# Side-chain changes in a minibinder against a DUF1934 protein

The surface covered by this binder was a stretch of β-strands and connecting loops, mixing hydrophobic, polar and charged side chains. It belonged to a DUF1934 domain-containing protein from Bacillota, and the binder was a helical miniprotein of 68 residues. Nothing here was measured in an experiment: all structures and binding effects were computational predictions.

Target sequence: MKTKIQLIDKISNQVIYEGKALIESDLSKEKLVFQDEERTYVWKVFEKGLIIETISEANVHLTLRQDHSTQGHIRTDFGQIDLQCRTTLYKIDKNYVEVVYELLQGKDSQNFHFILYKMNEEELHEIH

Starting binder sequence: MDEKREEAFAAIFGLARNALPAEDLRYFLRVARDEELGERLFRFYEENRSNLTSGKLREFLAELRAEE

A model of the two together, with the target as the first chain:
Amino acid sequence: MKTKIQLIDKISNQVIYEGKALIESDLSKEKLVFQDEERTYVWKVFEKGLIIETISEANVHLTLRQDHSTQGHIRTDFGQIDLQCRTTLYKIDKNYVEVVYELLQGKDSQNFHFILYKMNEEELHEIH
Amino acid sequence: MDEKREEAFAAIFGLARNALPAEDLRYFLRVARDEELGERLFRFYEENRSNLTSGKLREFLAELRAEE
């Protein structure tokens, strides 16, 4: 099933992606696949956690669970960097996923805040 | 000899690939491949590695574009 999504970076206040996503759902998870000319995103949305993969020449894999210390990595042709993930907010609803997390490597830190929004059929009817 | 540089670039590549719109990512990749601009990117990473954000990276890239 394809639907329109918008991925927003709240830290920089930018839309990172807007377009169609392939959505596959089962009882335990929802998988979203979307891509632009530079990379492919795979988001696996579970009730209590999120797996983010960003696939390009450098592959990013993150497991994010609120209030848990989890693992991530960045894999390149030259090697792999292991990361600790700390997720301070993970919130899902029918039409959106919000996540706030930190990637740690020793004293080094990267911080993220994303919202993924899905279009629904009611919004489509209003647009006609 | 440049293992620290490769690790720094891999980390900041991860940030860029997760958090930049496609147009900004293309520019970031050009910066990373350039010998002189790549050195400036490495210094940016070293200065900001304790709290790196997409906002800081975007601001740095905008500064580089303004010099073109």

Each candidate was built from and compared with the parent, meaning the best design up to that point. All changes were made in the binder.

## L29R

Leu29, on binder helix 2, only grazed the target's Glu38. The L29R mutant looked, frankly, like a large improvement in the predictions. Arg29 packed against target Glu38, hydrogen-bonded to its backbone and formed salt bridges with both it and Glu57. A long, positive side chain probably suited these acidic loops. The change was carried forward.

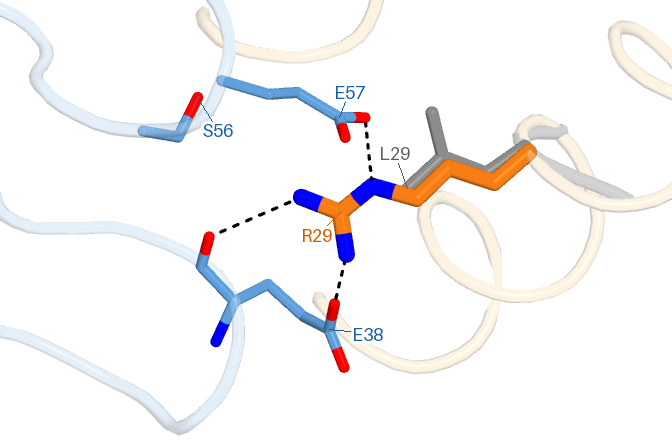
L29R with target Glu38, Ser56 and Glu57, showing the old side chain in gray, the new one in orange and target residues in blue. These views use one predicted model apiece and draw its polar contacts as dashes; some don't hold up in repeat predictions, and the text doesn't count them.

## R33N

Arg33, a turn further along binder helix 2, had no consistent target contact. With R33N made, the binder was predicted to bind about equally well. Asn33 found no steady partner either, which may explain the indifference. The parent stayed.

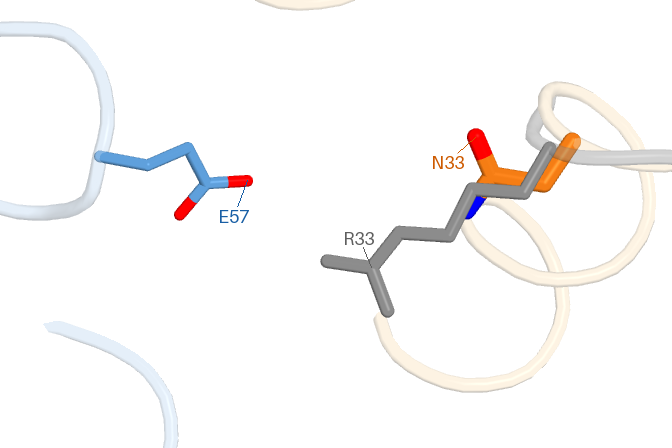
R33N with target Glu57.

## L15G

Leu15, on binder helix 1, rested against the target's Phe112. The computed verdict on L15G was favorable. Gly15 only brushed target Ile74, Leu103, Gln110 and Phe112, while binder Lys4 replaced Glu6 against target Phe78. Removing leucine may have let the helix resettle, though the contacts did not clearly explain the gain. This candidate became the parent.

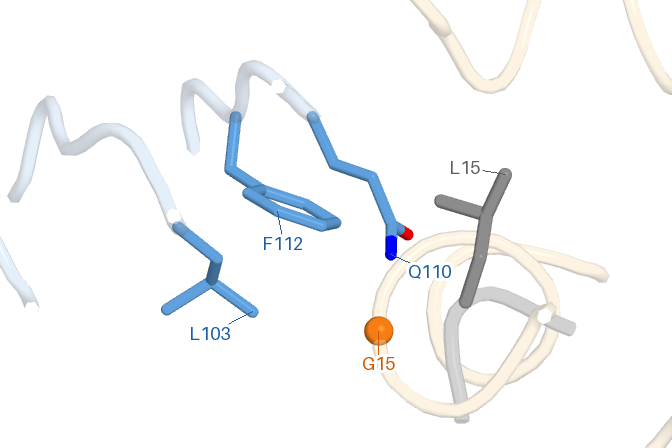
L15G with target Leu103, Gln110 and Phe112.

## R29F

The binder's Arg29 paired with target Glu38 and Glu57 and hydrogen-bonded to the Glu38 backbone. Relative to the parent, R29F was predicted to be highly detrimental to binding. Phe29 lay against target Glu57 but could supply neither charge nor a side-chain hydrogen bond, suggesting that bulk alone was insufficient here. Arginine was retained.

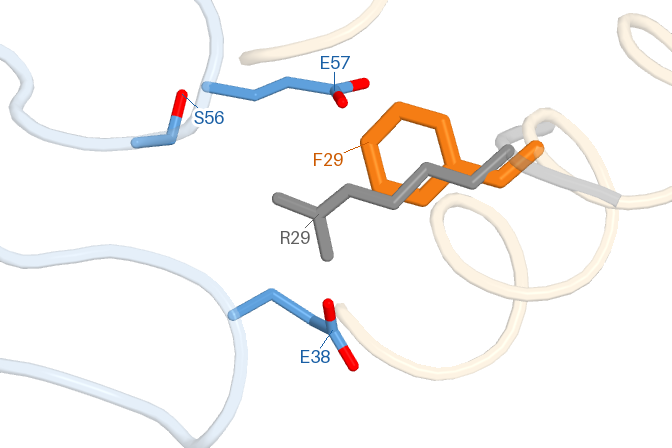
R29F with target Glu38, Ser56 and Glu57.

## R17A and G55A

Arg17, on binder helix 1, hydrogen-bonded to target Ser56, formed a salt bridge with Glu57 and made a backbone hydrogen bond with Arg39. Gly55, on binder helix 4, scarcely reached target Ile11 and Ser12. The double variant was expected to leave the binder better able to bind.

Ala17 kept only a faint contact with target Arg39, whereas Ala55 nestled against Ile11 and Ser12. Elsewhere, binder Glu6 met target Phe78, and binder Glu7 engaged target Ile81 and Gln105. The new packing or alanine's preference for helices may have helped, but neither change could be credited alone. Both were carried forward.

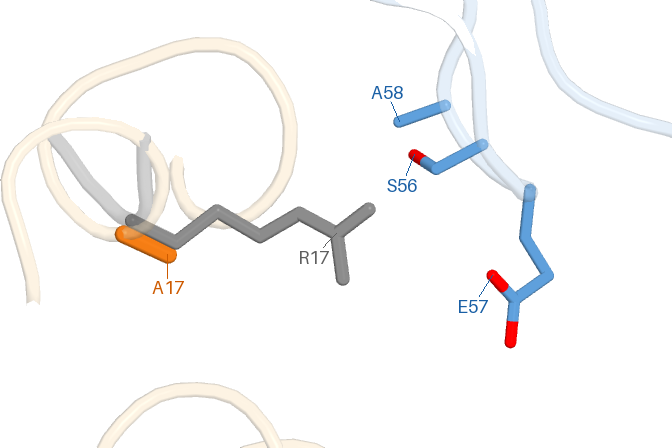
R17A with target Ser56, Glu57 and Ala58.

## G15N and N18D

Binder Gly15 lightly touched target Ile74, Gln110 and Phe112. Asn18, on the same helix, packed against target Thr54 and made backbone hydrogen bonds with Arg39 and Tyr41. Together, G15N and N18D rendered the modelled binder about as potent as before.

Asn15 hydrogen-bonded to target Gln110 and leaned on Phe112. Asp18 kept the bond with target Tyr41, added one to Thr54 and touched Val60. Losses elsewhere, including binder Glu7's bond to target Gln105, may have offset these gains. Neither change was kept.

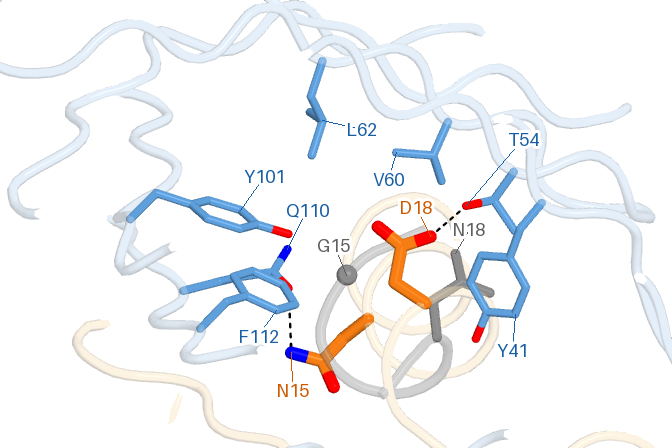
N18D and G15N with target Tyr41, Thr54, Val60, Leu62, Tyr101, Gln110 and Phe112.

## A55P

Binder Ala55 sat against target Ile11 and Ser12. In the predictions, the A55P mutant looked like a step backward. Pro55 kept both partners, but contacts along binder helix 1 shifted. Proline restricts the backbone and lacks an amide hydrogen, so it may have altered how helix 4 sat. Alanine stayed.

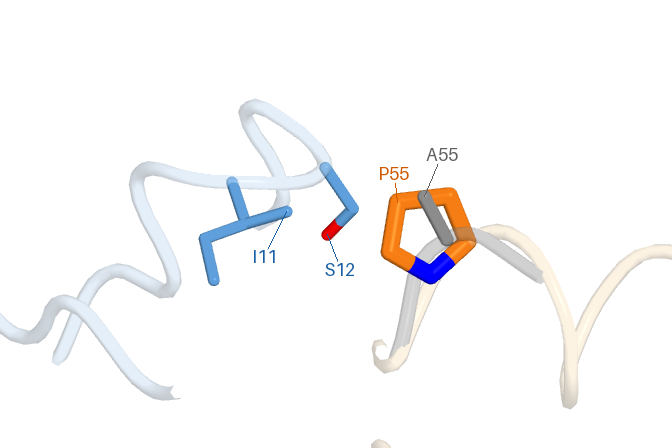
A55P with target Ile11 and Ser12.

## G15M

Binder Gly15 made only glancing contact with target Ile74, Gln110 and Phe112. With G15M in place, the binder was expected to bind about as well. Met15 packed against target Gln110 and Phe112, while binder Ala16 lost its backbone hydrogen bond to that glutamine. Small size thus seemed unnecessary; flexible methionine perhaps fitted where branched leucine had been awkward. Glycine remained.

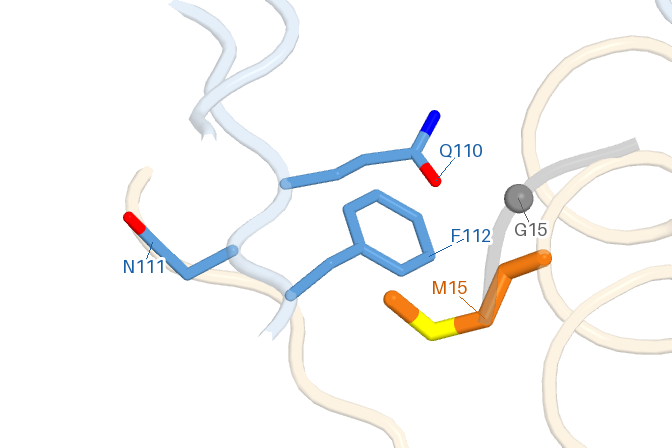
G15M with target Gln110, Asn111 and Phe112.

## L52Q

Leu52, in a binder loop, formed backbone-to-backbone hydrogen bonds with target Ser109 and Asn111 and lay against Gln110. For predicted binding, L52Q was unfavorable. Gln52 preserved all these contacts, so they did not explain the decline, although some hydrogen bonds from binder helix 1 rearranged. Leucine may have supported the loop better, and it was retained.

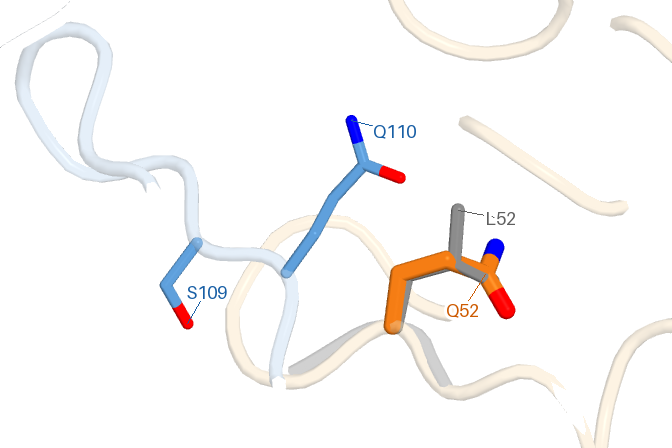
L52Q with target Ser109 and Gln110.

## N18F

Binder Asn18 touched target Thr54 and shared backbone hydrogen bonds with Arg39 and Tyr41. Computation marked N18F as likely detrimental relative to the parent. Phe18 packed against target Tyr41, Ile52, Thr54 and Phe114, but the Tyr41 hydrogen bond disappeared, as did binder Arg29's bond to the target Glu38 backbone. The ring may have gained packing at the expense of polar geometry. It was dropped.

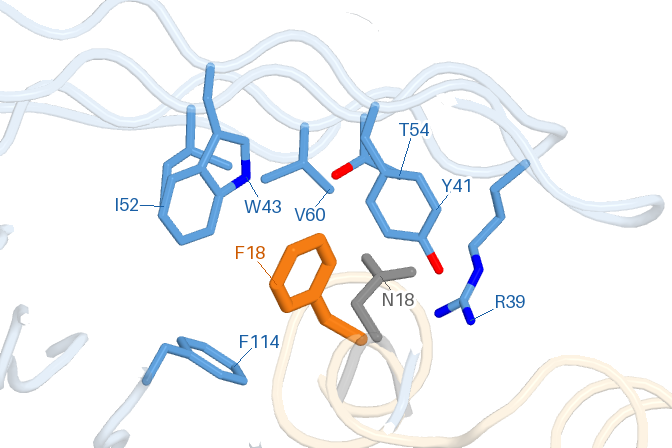
N18F with target Arg39, Tyr41, Trp43, Ile52, Thr54, Val60 and Phe114.

## A22R

Ala22, on binder helix 2, rested on target Asp36. The A22R variant was predicted to leave the binder about as able to bind. Arg22 contacted target Asp36 and Glu38 and formed a salt bridge with Glu37. Binder Arg26 already paired with both glutamates, so further charge was perhaps redundant. The parent stood.

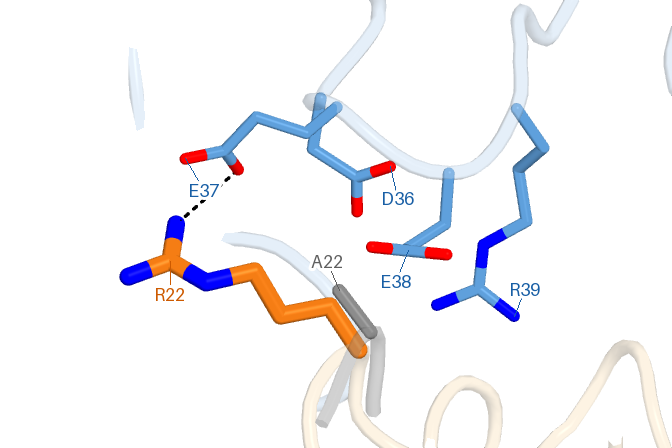
A22R with target Asp36, Glu37, Glu38 and Arg39.

## L20D

Leu20, in the loop after binder helix 1, made a backbone hydrogen bond with target Arg39. L20D rendered the binder far less potent in the predictions. No reliable binding arrangement emerged, so new contacts could not be read. Aspartate might have destabilized the turn or been repelled by the target's nearby acidic residues. Leucine stayed.

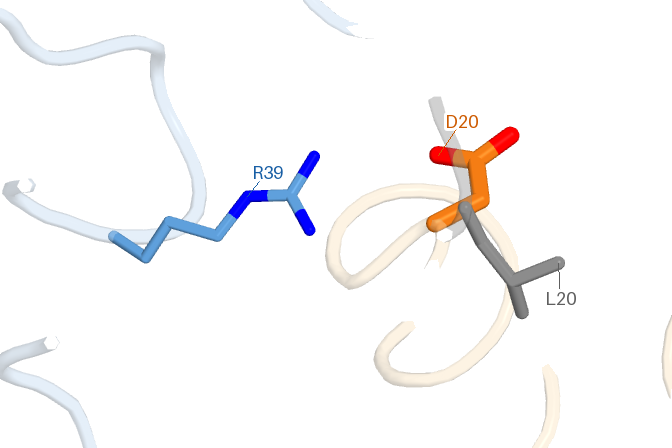
L20D laid onto the parent's pose, with target Arg39.

## A10L

Ala10, on binder helix 1, skimmed target Ile74, Thr76 and Ile81. The modelled A10L mutant looked like a setback. Leu10 instead brushed target Glu57 and Ala58, and binder Glu6 and Glu7 lost their contacts with target Phe78, Ile81 and Gln105. The larger side chain probably displaced the helix. It was not kept.

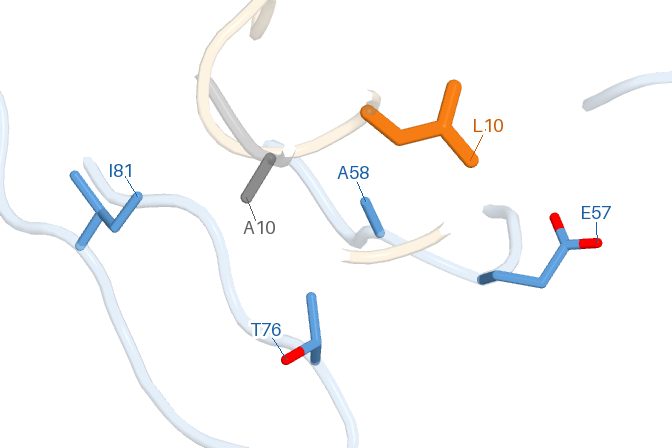
A10L with target Glu57, Ala58, Thr76 and Ile81.

## A55N

Binder Ala55 packed against target Ile11 and Ser12. Once A55N was made, predicted binding was about equally good. Asn55 touched the same residues only lightly, suggesting that snug packing there was dispensable. The parent was unchanged.

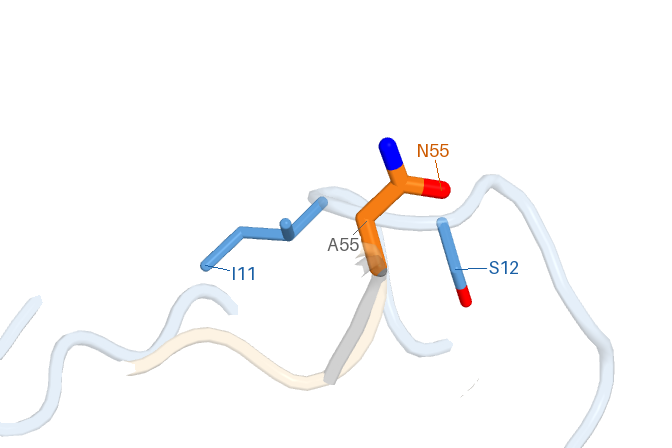
A55N with target Ile11 and Ser12.

## E6L

Glu6, on binder helix 1, leaned on target Phe78. The computed result for E6L was essentially no effect. Leu6 met the same ring, so glutamate's carbon stem may already have provided enough nonpolar surface. Glutamate remained.

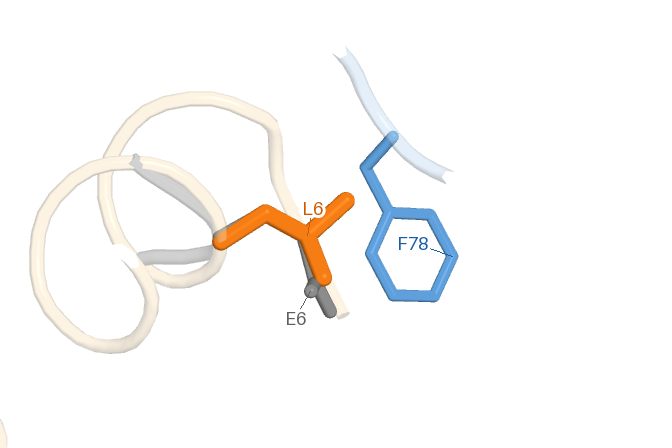
E6L with target Phe78.

## G15R and S50G

Binder Gly15 grazed target Ile74, Gln110 and Phe112, while the binder's loop residue Ser50 skirted target Lys107, Asp108 and Ser109. Against the parent, the pair was predicted to be strongly detrimental to binding.

Arg15 packed against target Ile74, Leu103 and Gln110, hydrogen-bonded to Gln105 and formed a salt bridge with Asp108. Gly50 made little contact, and binder Ala11 lost its backbone hydrogen bond with target Gln110. Placing charge beside hydrophobic residues or loosening the loop could each have been costly, but their effects were not separated. Both changes were discarded.

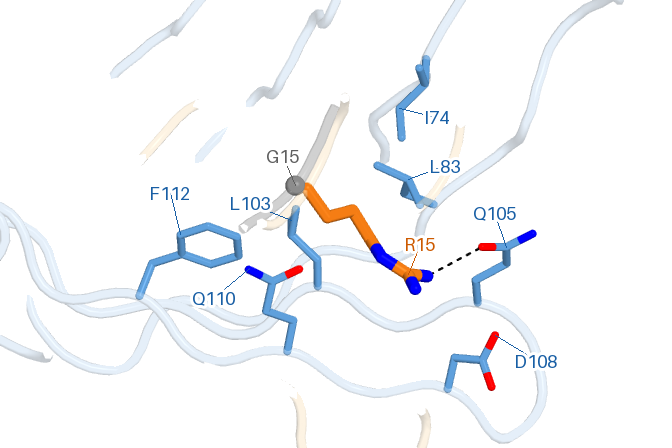
G15R with target Ile74, Leu83, Leu103, Gln105, Asp108, Gln110 and Phe112.

## E7F

Glu7, on binder helix 1, touched target Ile81 and hydrogen-bonded to Gln105. The E7F variant was expected to leave binding much as it was. Phe7 packed against both residues, apparently trading a hydrogen bond for comparable surface contact. The change was not adopted.

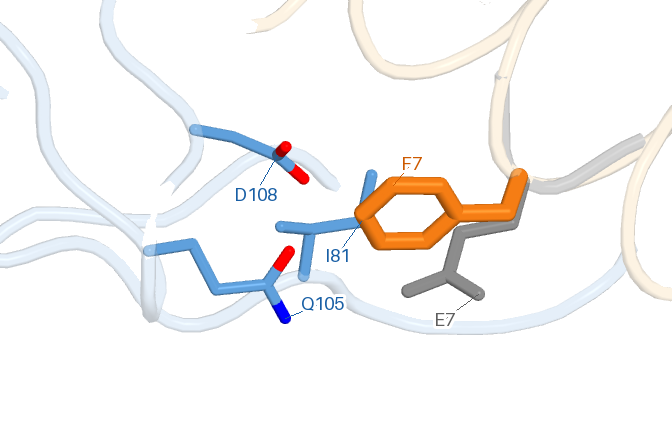
E7F with target Ile81, Gln105 and Asp108.

## I12F

Ile12, on binder helix 1, hardly reached target Gln110. I12F rendered the binder less potent, according to the prediction. Phe12 had no consistent target partner, so the interface offered little explanation; the ring may have disturbed the binder's own packing. Isoleucine was retained.

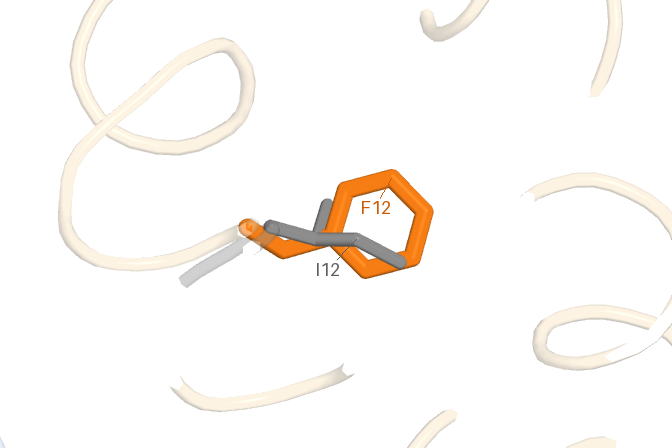
I12F, with no target residue close enough to be drawn.

## The resulting design

The best design overall carried L15G, R17A, L29R and G55A. It ranked far above the start in predicted binding, and its interface was modelled with confidence.

Final binder sequence: MDEKREEAFAAIFGGAANALPAEDLRYFRRVARDEELGERLFRFYEENRSNLTSAKLREFLAELRAEE

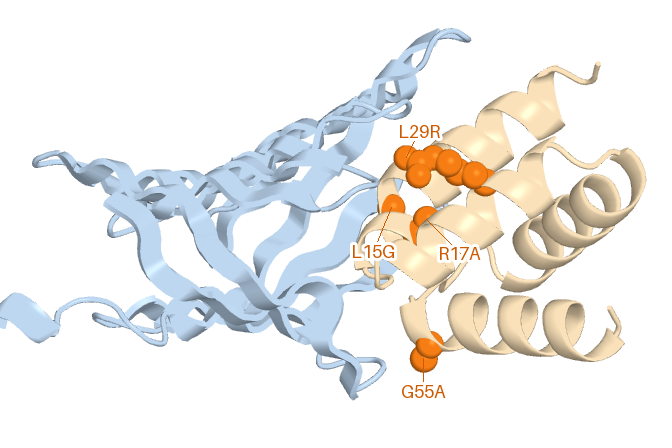
The whole final complex, with the target in pale blue, the binder in pale orange and side chains that differ from the start as orange spheres.

## What this target wanted from a binder

The predictions most clearly favored arginine at binder position 29, facing target Glu38 and Glu57, over leucine or phenylalanine. Binder Arg26 and Arg33 also formed salt bridges with this acidic patch in the final model, although replacing Arg33 in an earlier parent had made little difference, as had adding arginine at position 22.

Backbone hydrogen bonds carried much of the remaining interface, joining binder Asn18 and Leu20 to the target strand bearing Arg39 and Tyr41, and binder Arg49 and Leu52 to the strand bearing Ser109 and Asn111. Side chains still mattered there. The predictions preferred leucine at binder positions 20 and 52 and a compact polar residue at 18, and argued against aspartate at 20, glutamine at 52 and phenylalanine at 18.

On binder helix 1, they favored alanine at 10 and isoleucine at 12 over the bulkier replacements tried, and glycine or methionine at 15, while positions 6 and 7 tolerated hydrophobic substitutes. Alanines at 17 and 55 were favored as a pair, with asparagine also acceptable at 55. Proline at 55 was disfavored, and arginine at 15 combined with glycine at 50 strongly so. Extra contacts alone did not ensure better predicted binding, particularly when existing backbone hydrogen bonds were lost along the way.